# Working a nanobody against a PaaI family thioesterase, one step at a time

The target is a PaaI family thioesterase from Hwanghaeella grinnelliae, possibly shown here as a single domain. Enzymes of this family cleave thioester bonds, typically in acyl-CoA compounds.

Target sequence: MEADKEPLDGSLYPYQELLGYEIAEWEQGRCRVTMPIRDCHTNRHGIPHGGVYASLLDTAMGFAGSYSPPGEEKRFAMTLSLTTNFLSRPKGLVLQAEANVNGGGRNTFFCEGSIVDETGEVIATGIGTFRLRRSKSA

The site is mixed in character. Its strands supply E22, I23, A24, E25 and W26, along with T34, P36 and V94; its loops add K5, I37, R38, L93 and E118. A binder therefore meets greasy patches beside both acidic and basic side chains.

The binder is a nanobody, numbered sequentially along the chain shown. At the start, its L101 in CDR3 pairs backbone to backbone with the target's I23, while L47 and I50 rest on the greasy patch around L93 and D52 forms a salt bridge with R38.

Starting binder: QVQLQESGGGLVQAGGSLRLSCAVSGIDISKYIIYWYRQAPGKQRELVAIIDTGGHIRYADSAKGRFTISRDNTKNTVYLQMDNLKPEDTAVYYCNAQRGLYSYWGQGTQVTVSS

This is the structural model for those sequences.
């Protein structure tokens, strides 16, 4: 197993492990997060809670604006605001959140994002504002 | 080098059973989300079953009650048991292992169900 094939995003976060999401694509200004739906995500009607959608959008947007290439100083995003619209329930088994940076300055960035499932059903959309910070304990 | 090799496909009569295997080398499958997909001629590839890193399993509606995904970490192999097969199950079946930025596919195994 080659080390350069491991995820770059610190896949050991306890919240990531709890929810079961993965960072599937990550580059400057863009991130895609995938998550198979689990029973623990759903309400009593079998529909994922809106908070789960918000968690995926927040994660994808924060990573989109805080891309840290290997060998470079780590950067972190702090969420300042997140607004979500819940459009539909999933038809499939896997949620995919995609986020793109669409504005910002040196220490603040703005994102838009959406969640679709693997069947193409649009589940949620969102916008967010984030502060970019550098690691103090590097 | 990472390799995924499906096997166990073939021709079977409707109502019959097949067990597909996905033998994996070069990665530890216990750390990967494993998907089974299928693709019939002229159709889009569709997701059939999932077993994730936490052991959580999901099936597409077309597979529920008939297909069973399982994993043997000591053999680094994933299985798809397919029972009560129907002609509409005819497809090439693929396994996929995904972890973060890494996604590996097998070459596929043909399943043909005759009426």

Each step below tests edits on the reference, meaning the best design so far. Structures and outcomes alike are computed, not measured, and any of these binding predictions could be mistaken.

## Step 1: R58V and Y59W

According to the prediction, the R58V and Y59W variant binds the target far worse than the reference, which stayed as it was. Both residues sit in CDR2. R58 had reached the backbone of the target's I37 and R38 with hydrogen bonds, lain against L93 and formed a salt bridge with D39; Y59 only grazed L93. Neither new side chain could be placed reliably. Valine has no polar group to replace what arginine did, which probably contributed.

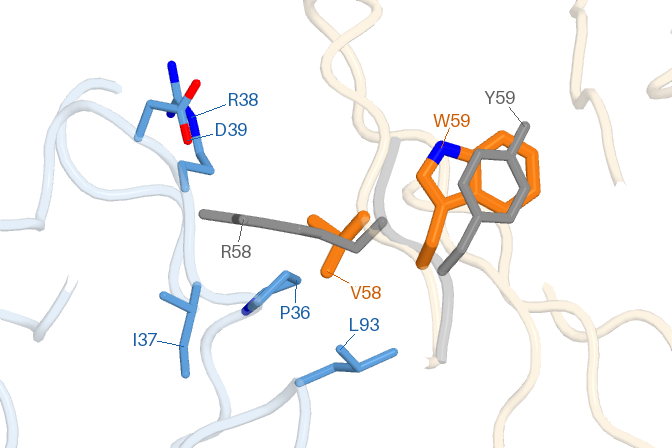
Close-up of R58V and Y59W near the target's P36, I37, R38, D39 and L93, with the old side chains in gray, the new ones in orange and the target's residues in blue. The close-ups each come from a single predicted structure, whose polar contacts are dashed; the text goes by what most predictions agree on, which may be fewer bonds.

## Step 2: D28P and Y102I

With D28P and Y102I, the binder is expected to bind less tightly, so the reference was kept. D28, in CDR1, had no lasting contact with the target before or after. Y102, in CDR3, had lain across the target's K5, E6 and P7 and hydrogen-bonded to the backbone of E6. I102 kept only a light touch on K5 and P7. A likely reason is that isoleucine cannot make tyrosine's hydrogen bond.

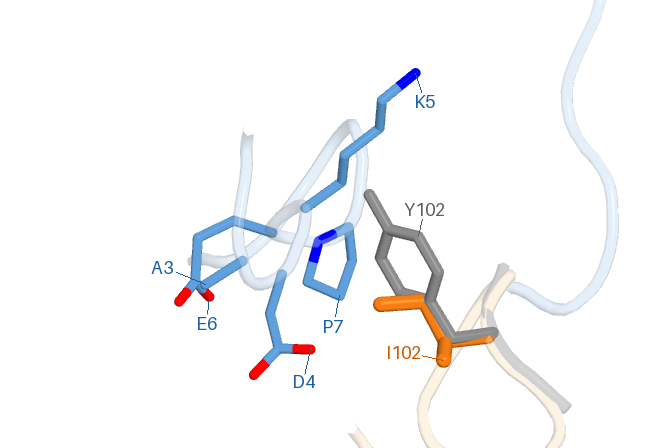
Close-up of Y102I beside the target's K5, E6 and P7.

## Step 3: Y102N and S103H

Y102N and S103H together appear to improve binding to the target in the prediction, and both were carried into the reference. In CDR3, N102 swapped the tyrosine's broad contact for a hydrogen bond to the backbone of the target's K5. S103 had touched nothing lasting, whereas H103 hydrogen-bonded to the backbone of A24. Nearby, the binder's Q98 gained a hydrogen bond to T34, while L101 lost its contact with L8. The new polar contacts may outweigh the lost packing, though the pair does not show which edit mattered more.

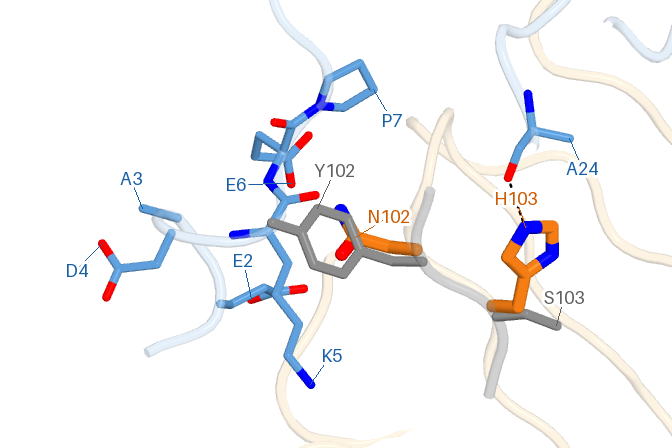
Close-up of Y102N and S103H, with the target's K5, E6 and A24 among the residues drawn.

## Step 4: H56G and N102D

With H56G and N102D, the binder held the target much less firmly in the model, and the reference did not change. H56, in CDR2, had lain against the target's R38; glycine, with no side chain, left that spot empty. In CDR3, D102 lost the contacts N102 had made with K5. The loss of both contacts fits the large predicted drop, but the two edits cannot be separated.

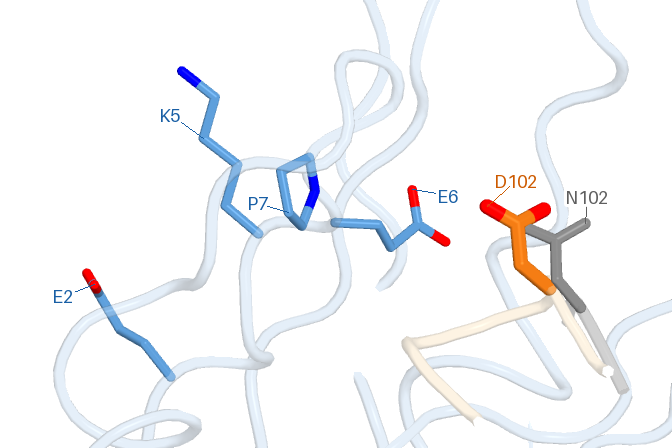
Close-up of N102D near the target's E2, K5, E6 and P7.

## Step 5: Y32L and N102R

Taken as a pair, Y32L and N102R appear to disfavor binding strongly, by prediction, and the reference stood. Y32, in CDR1, had hydrogen-bonded to the target's E2, and N102 to the backbone of K5. The model gave no trustworthy position for either replacement. Leucine cannot make a side-chain hydrogen bond, and arginine brings a positive charge close to K5, so both changes are plausible contributors.

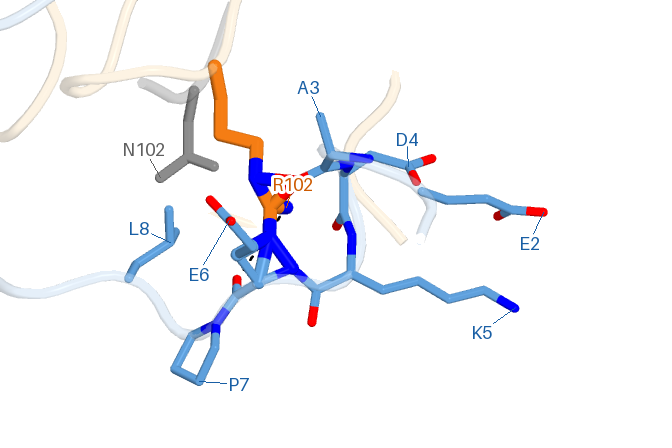
Close-up of N102R, with the target's K5, E6 and P7 among the residues drawn.

## Step 6: N102D and H103N

After N102D and H103N, the predicted affinity for the target is lower, and neither edit was kept. Both CDR3 hydrogen bonds disappeared: the one from N102 to the backbone of the target's K5 and the one from H103 to the backbone of A24. I33 in CDR1 also lost its contact with E22. Asparagine is shorter than histidine, which may be why it failed to hold A24.

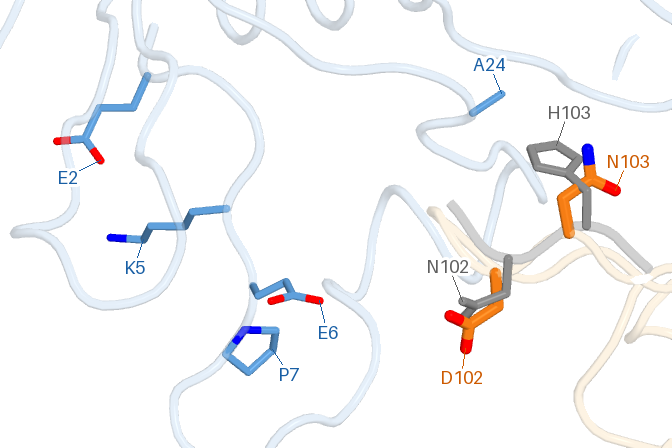
Close-up of N102D and H103N near the target's K5, E6 and A24.

## Step 7: Y35H and R99G

According to the prediction, the Y35H and R99G variant binds the target far worse than the reference, which was retained. Y35, in CDR1, had lightly touched the target's P36 and V94, and R99, in CDR3, had done the same to E6 and E22. Neither replacement could be placed with confidence. Such slight contacts do not fully account for so large a loss.

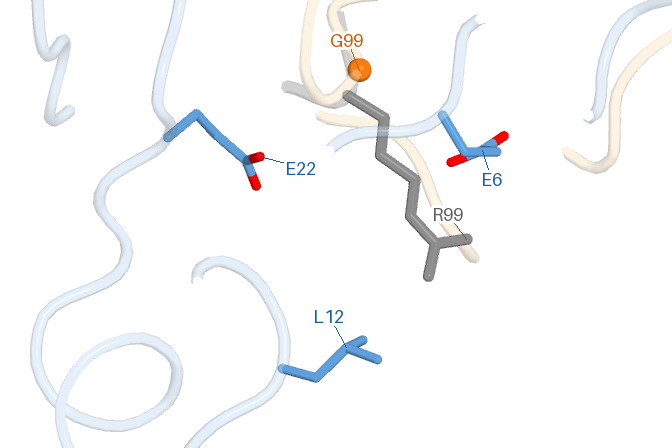
Close-up of R99G, laid onto the earlier design's pose, near the target's E6, L12 and E22.

## Step 8: H56N and R99F

With H56N and R99F, the binder is expected to bind far less tightly, so the reference remained. N56 still rested on the target's R38, and F99 actually gained contact with E6, P7 and L12. The contacts alone therefore do not explain the result. One possibility is that the positive charge of R99 had been useful near the acidic E6 and E22, and phenylalanine removes it.

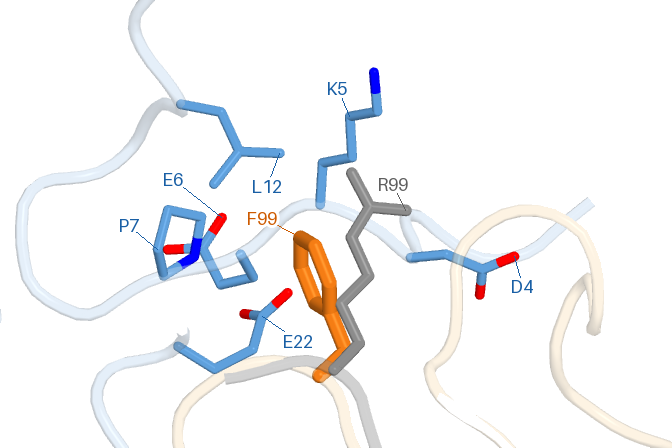
Close-up of R99F, with the target's E6, P7, L12 and E22 among the residues drawn.

## Step 9: I27Y and Q98S

I27Y and Q98S together appear to have next to no effect on binding to the target, as predicted, and the reference was left alone. In CDR1, Y27 gained contact with the target's D4, which I27 had not held. In CDR3, S98 lost the hydrogen bond that Q98 had made to T34, while the binder's Y104 gained one to D4. The gains and the loss may roughly cancel.

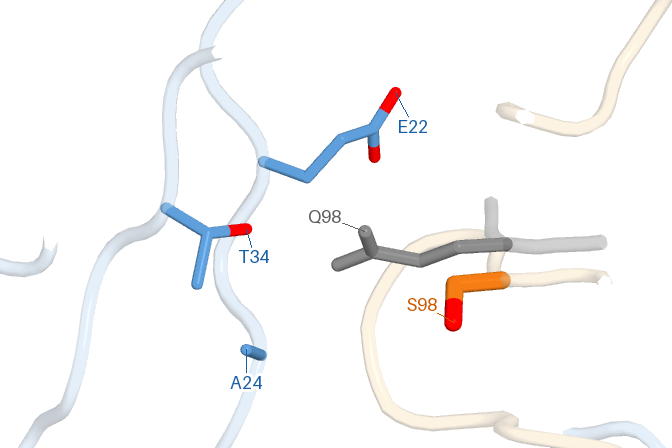
Close-up of Q98S near the target's E22, A24 and T34.

## Step 10: G26D and I27M

With G26D and I27M, the binder held the target about as firmly in the model, and neither edit was adopted. These CDR1 positions lie at the margin: G26 had only brushed the target's E2, I27 had held nothing, and the new side chains made no lasting contact. R58 lost its salt bridge with D39, with no clear predicted cost.

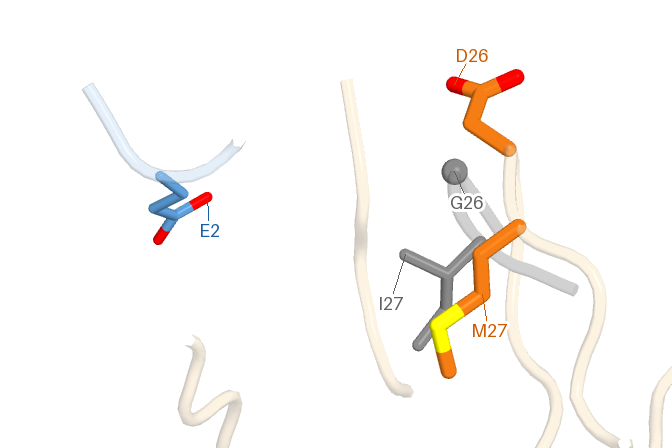
Close-up of G26D and I27M near the target's E2.

## Step 11: G54S and G100A

Taken as a pair, G54S and G100A appear to disfavor binding strongly, by prediction, and the reference was unchanged. S54, in CDR2, touched the target's R38 as lightly as G54 had. In CDR3, A100 kept the backbone hydrogen bond to E22, though I33 lost its contact with that residue. The listed contacts hardly explain the drop; a side chain at position 100, where glycine has none, may be poorly tolerated.

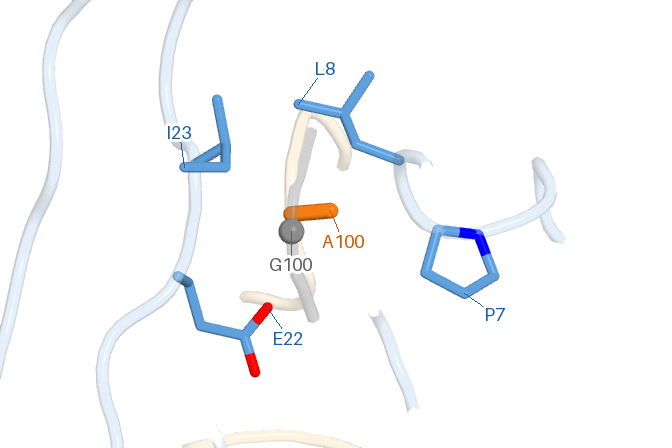
Close-up of G100A near the target's P7, L8, E22 and I23.

## Step 12: I33Y and R58Y

After I33Y and R58Y, the predicted affinity for the target is much lower, and the reference held its place. I33, in CDR1, had rested on the target's E22 and P36. R58, in CDR2, had hydrogen-bonded to the backbone of I37 and formed a salt bridge with D39. Neither tyrosine settled into a dependable position. Tyrosine is bulkier than isoleucine and lacks arginine's charge, so either edit could be to blame.

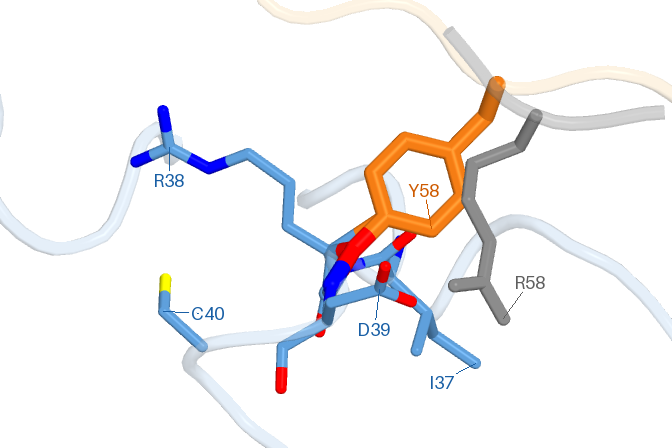
Close-up of R58Y near the target's I37, R38, D39 and C40.

## Step 13: H56Y and R58S

According to the prediction, the H56Y and R58S variant binds the target better than the reference, and both CDR2 edits were carried forward. Y56 still lay against the target's R38, now with a larger aromatic ring. S58 gave up the salt bridge with D39 but kept a hydrogen bond to the backbone of I37 and rested on L93. A small polar side chain seems sufficient at 58, although the benefit cannot be assigned to one edit.

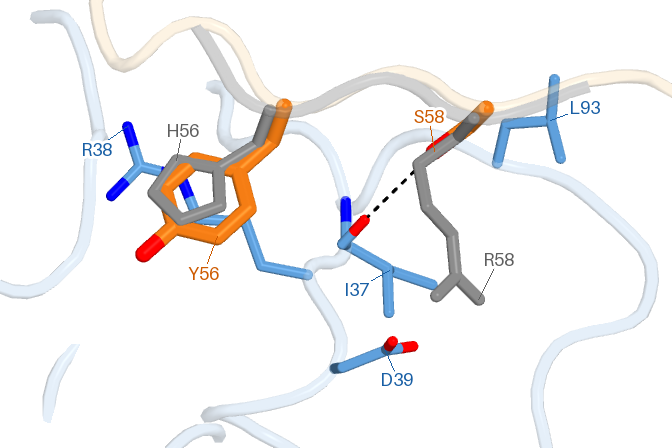
Close-up of H56Y and R58S near the target's I37, R38, D39 and L93.

## Step 14: N102L and H103D

With N102L and H103D, the binder is expected to bind far less tightly, and the reference was kept. In CDR3, N102 by now only skimmed the target's K5, and L102 lost even that. H103 had hydrogen-bonded to the backbone of A24 and lain against it; D103 did neither. Q98 also lost its hydrogen bond to T34. Losing the histidine's contacts is the likelier cause, but the edits came together.

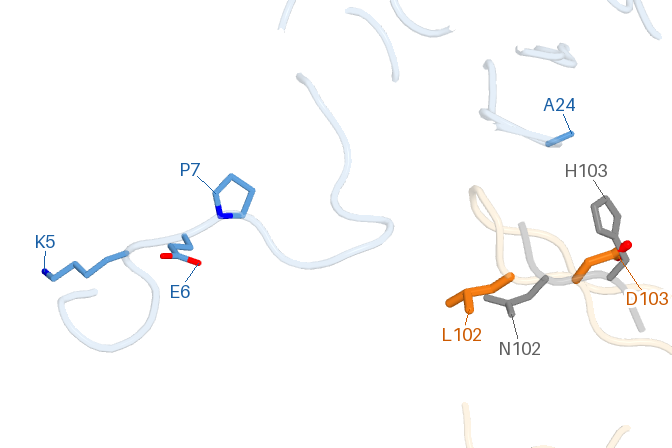
Close-up of N102L and H103D near the target's K5, E6, P7 and A24.

## Step 15: I34M and T53K

I34M and T53K together appear to have almost no effect on binding to the target, as predicted, so the reference did not move. Position 34, in CDR1, made no lasting contact either way. In CDR2, T53 had lightly touched the target's E22 and R38, and K53 formed a salt bridge with E22. Repulsion between the lysine and nearby R38 may offset that gain.

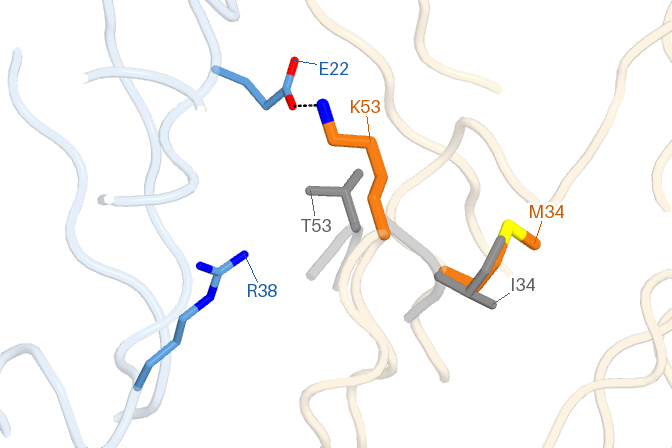
Close-up of I34M and T53K near the target's E22 and R38.

## Step 16: Y59M and G100T

With Y59M and G100T, the binder held the target less firmly in the model, and the reference stayed. M59, in CDR2, brushed the target's L93 much as Y59 had, and T100, in CDR3, kept the backbone hydrogen bond to E22. The contacts do not reveal the cause, though the added bulk at 100 may again be unwelcome.

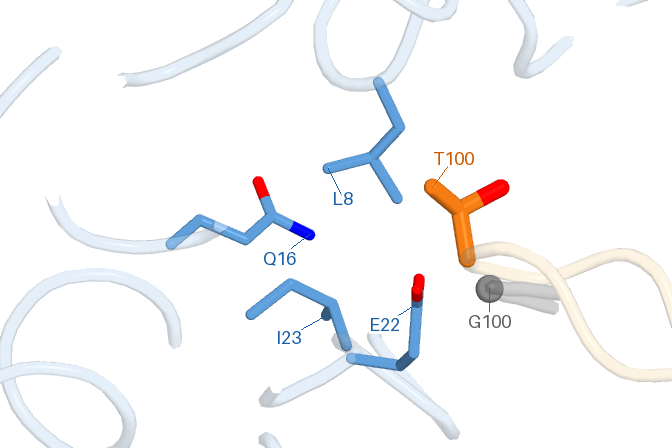
Close-up of G100T near the target's L8, Q16, E22 and I23.

## Step 17: R99L and N102Y

Taken as a pair, R99L and N102Y appear to disfavor binding, by prediction, and neither was retained. Both lie in CDR3. L99 made only slight contact with the target's K5 and E22, while Y102 rested more fully on K5 than N102 had. That extra contact did not rescue the variant; losing the positive charge of R99 near E22 may have cost more.

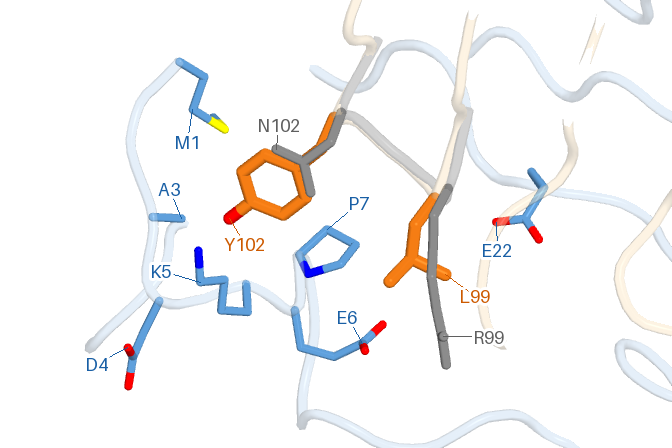
Close-up of R99L and N102Y, with the target's K5, E6 and E22 among the residues drawn.

## Step 18: Y56L and N102H

After Y56L and N102H, the predicted affinity for the target is much lower, and the reference stood. Y56, in CDR2, had lain against the target's R38, and N102, in CDR3, had only skimmed K5. Neither new side chain could be positioned with confidence. Leucine lacks the aromatic ring that tyrosine offered R38, which may be part of the loss.

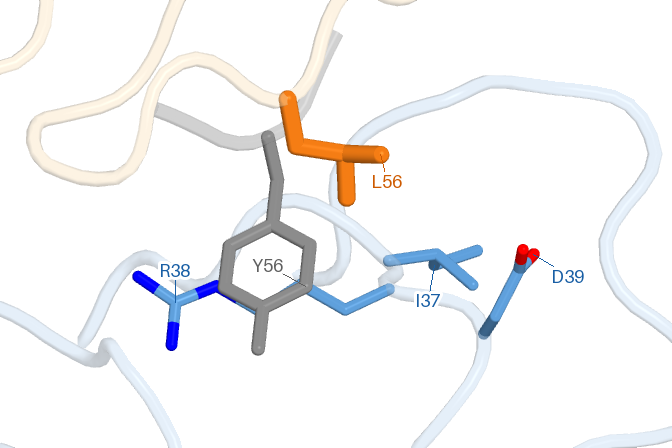
Close-up of Y56L near the target's I37, R38 and D39.

## The best design and what the target wants

The best design overall is the one from step 13, carrying H56Y, R58S, Y102N and S103H. It is predicted to bind far better than the start, with moderate confidence in its modelled interface.

Final binder: QVQLQESGGGLVQAGGSLRLSCAVSGIDISKYIIYWYRQAPGKQRELVAIIDTGGYISYADSAKGRFTISRDNTKNTVYLQMDNLKPEDTAVYYCNAQRGLNHYWGQGTQVTVSS

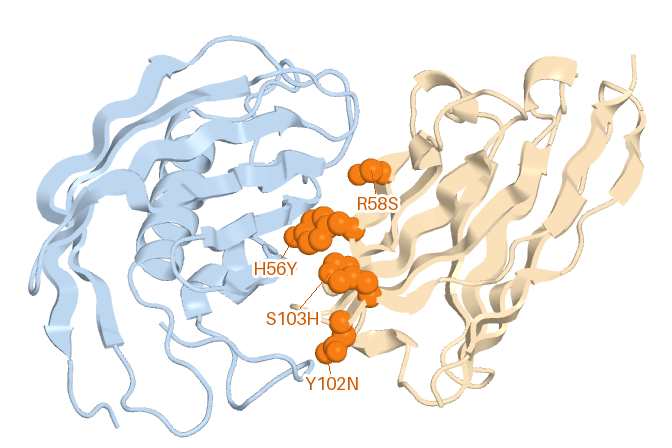
The whole final complex, with the target in pale blue, the binder in pale orange and the side chains that differ from the start as orange spheres.

The predictions favor a binder that is greasy at its center and selectively polar around it. In the final model, I33, I50 and L47 cover the target's P36, L93 and neighboring residues, while L101 pairs with I23 through its backbone. D52 supplies a negative charge for R38. L47, I50, D52 and L101 were never edited, so their importance is inferred from contacts alone.

At 56, the predictions favor an aromatic side chain against R38; glycine, asparagine and leucine all appeared in losing pairs. At 58, serine did well while keeping its hydrogen bond to the backbone of I37, whereas valine and tyrosine fared badly. At 103, histidine suits the backbone of A24 better than asparagine or aspartate appeared to. At 102, asparagine is the safest choice seen, though its contact with K5 became slight.

Position 100 is best left as glycine, since alanine and threonine both came with losses despite keeping the hydrogen bond to E22. R99 is also best left alone: glycine, phenylalanine and leucine all accompanied weaker predicted binding, even where contact increased. Positions 26, 27, 34 and 53 look more permissive in the pairs tried. Because every step changed two residues, these remain leanings about single positions, and testing the edits one at a time would sharpen them.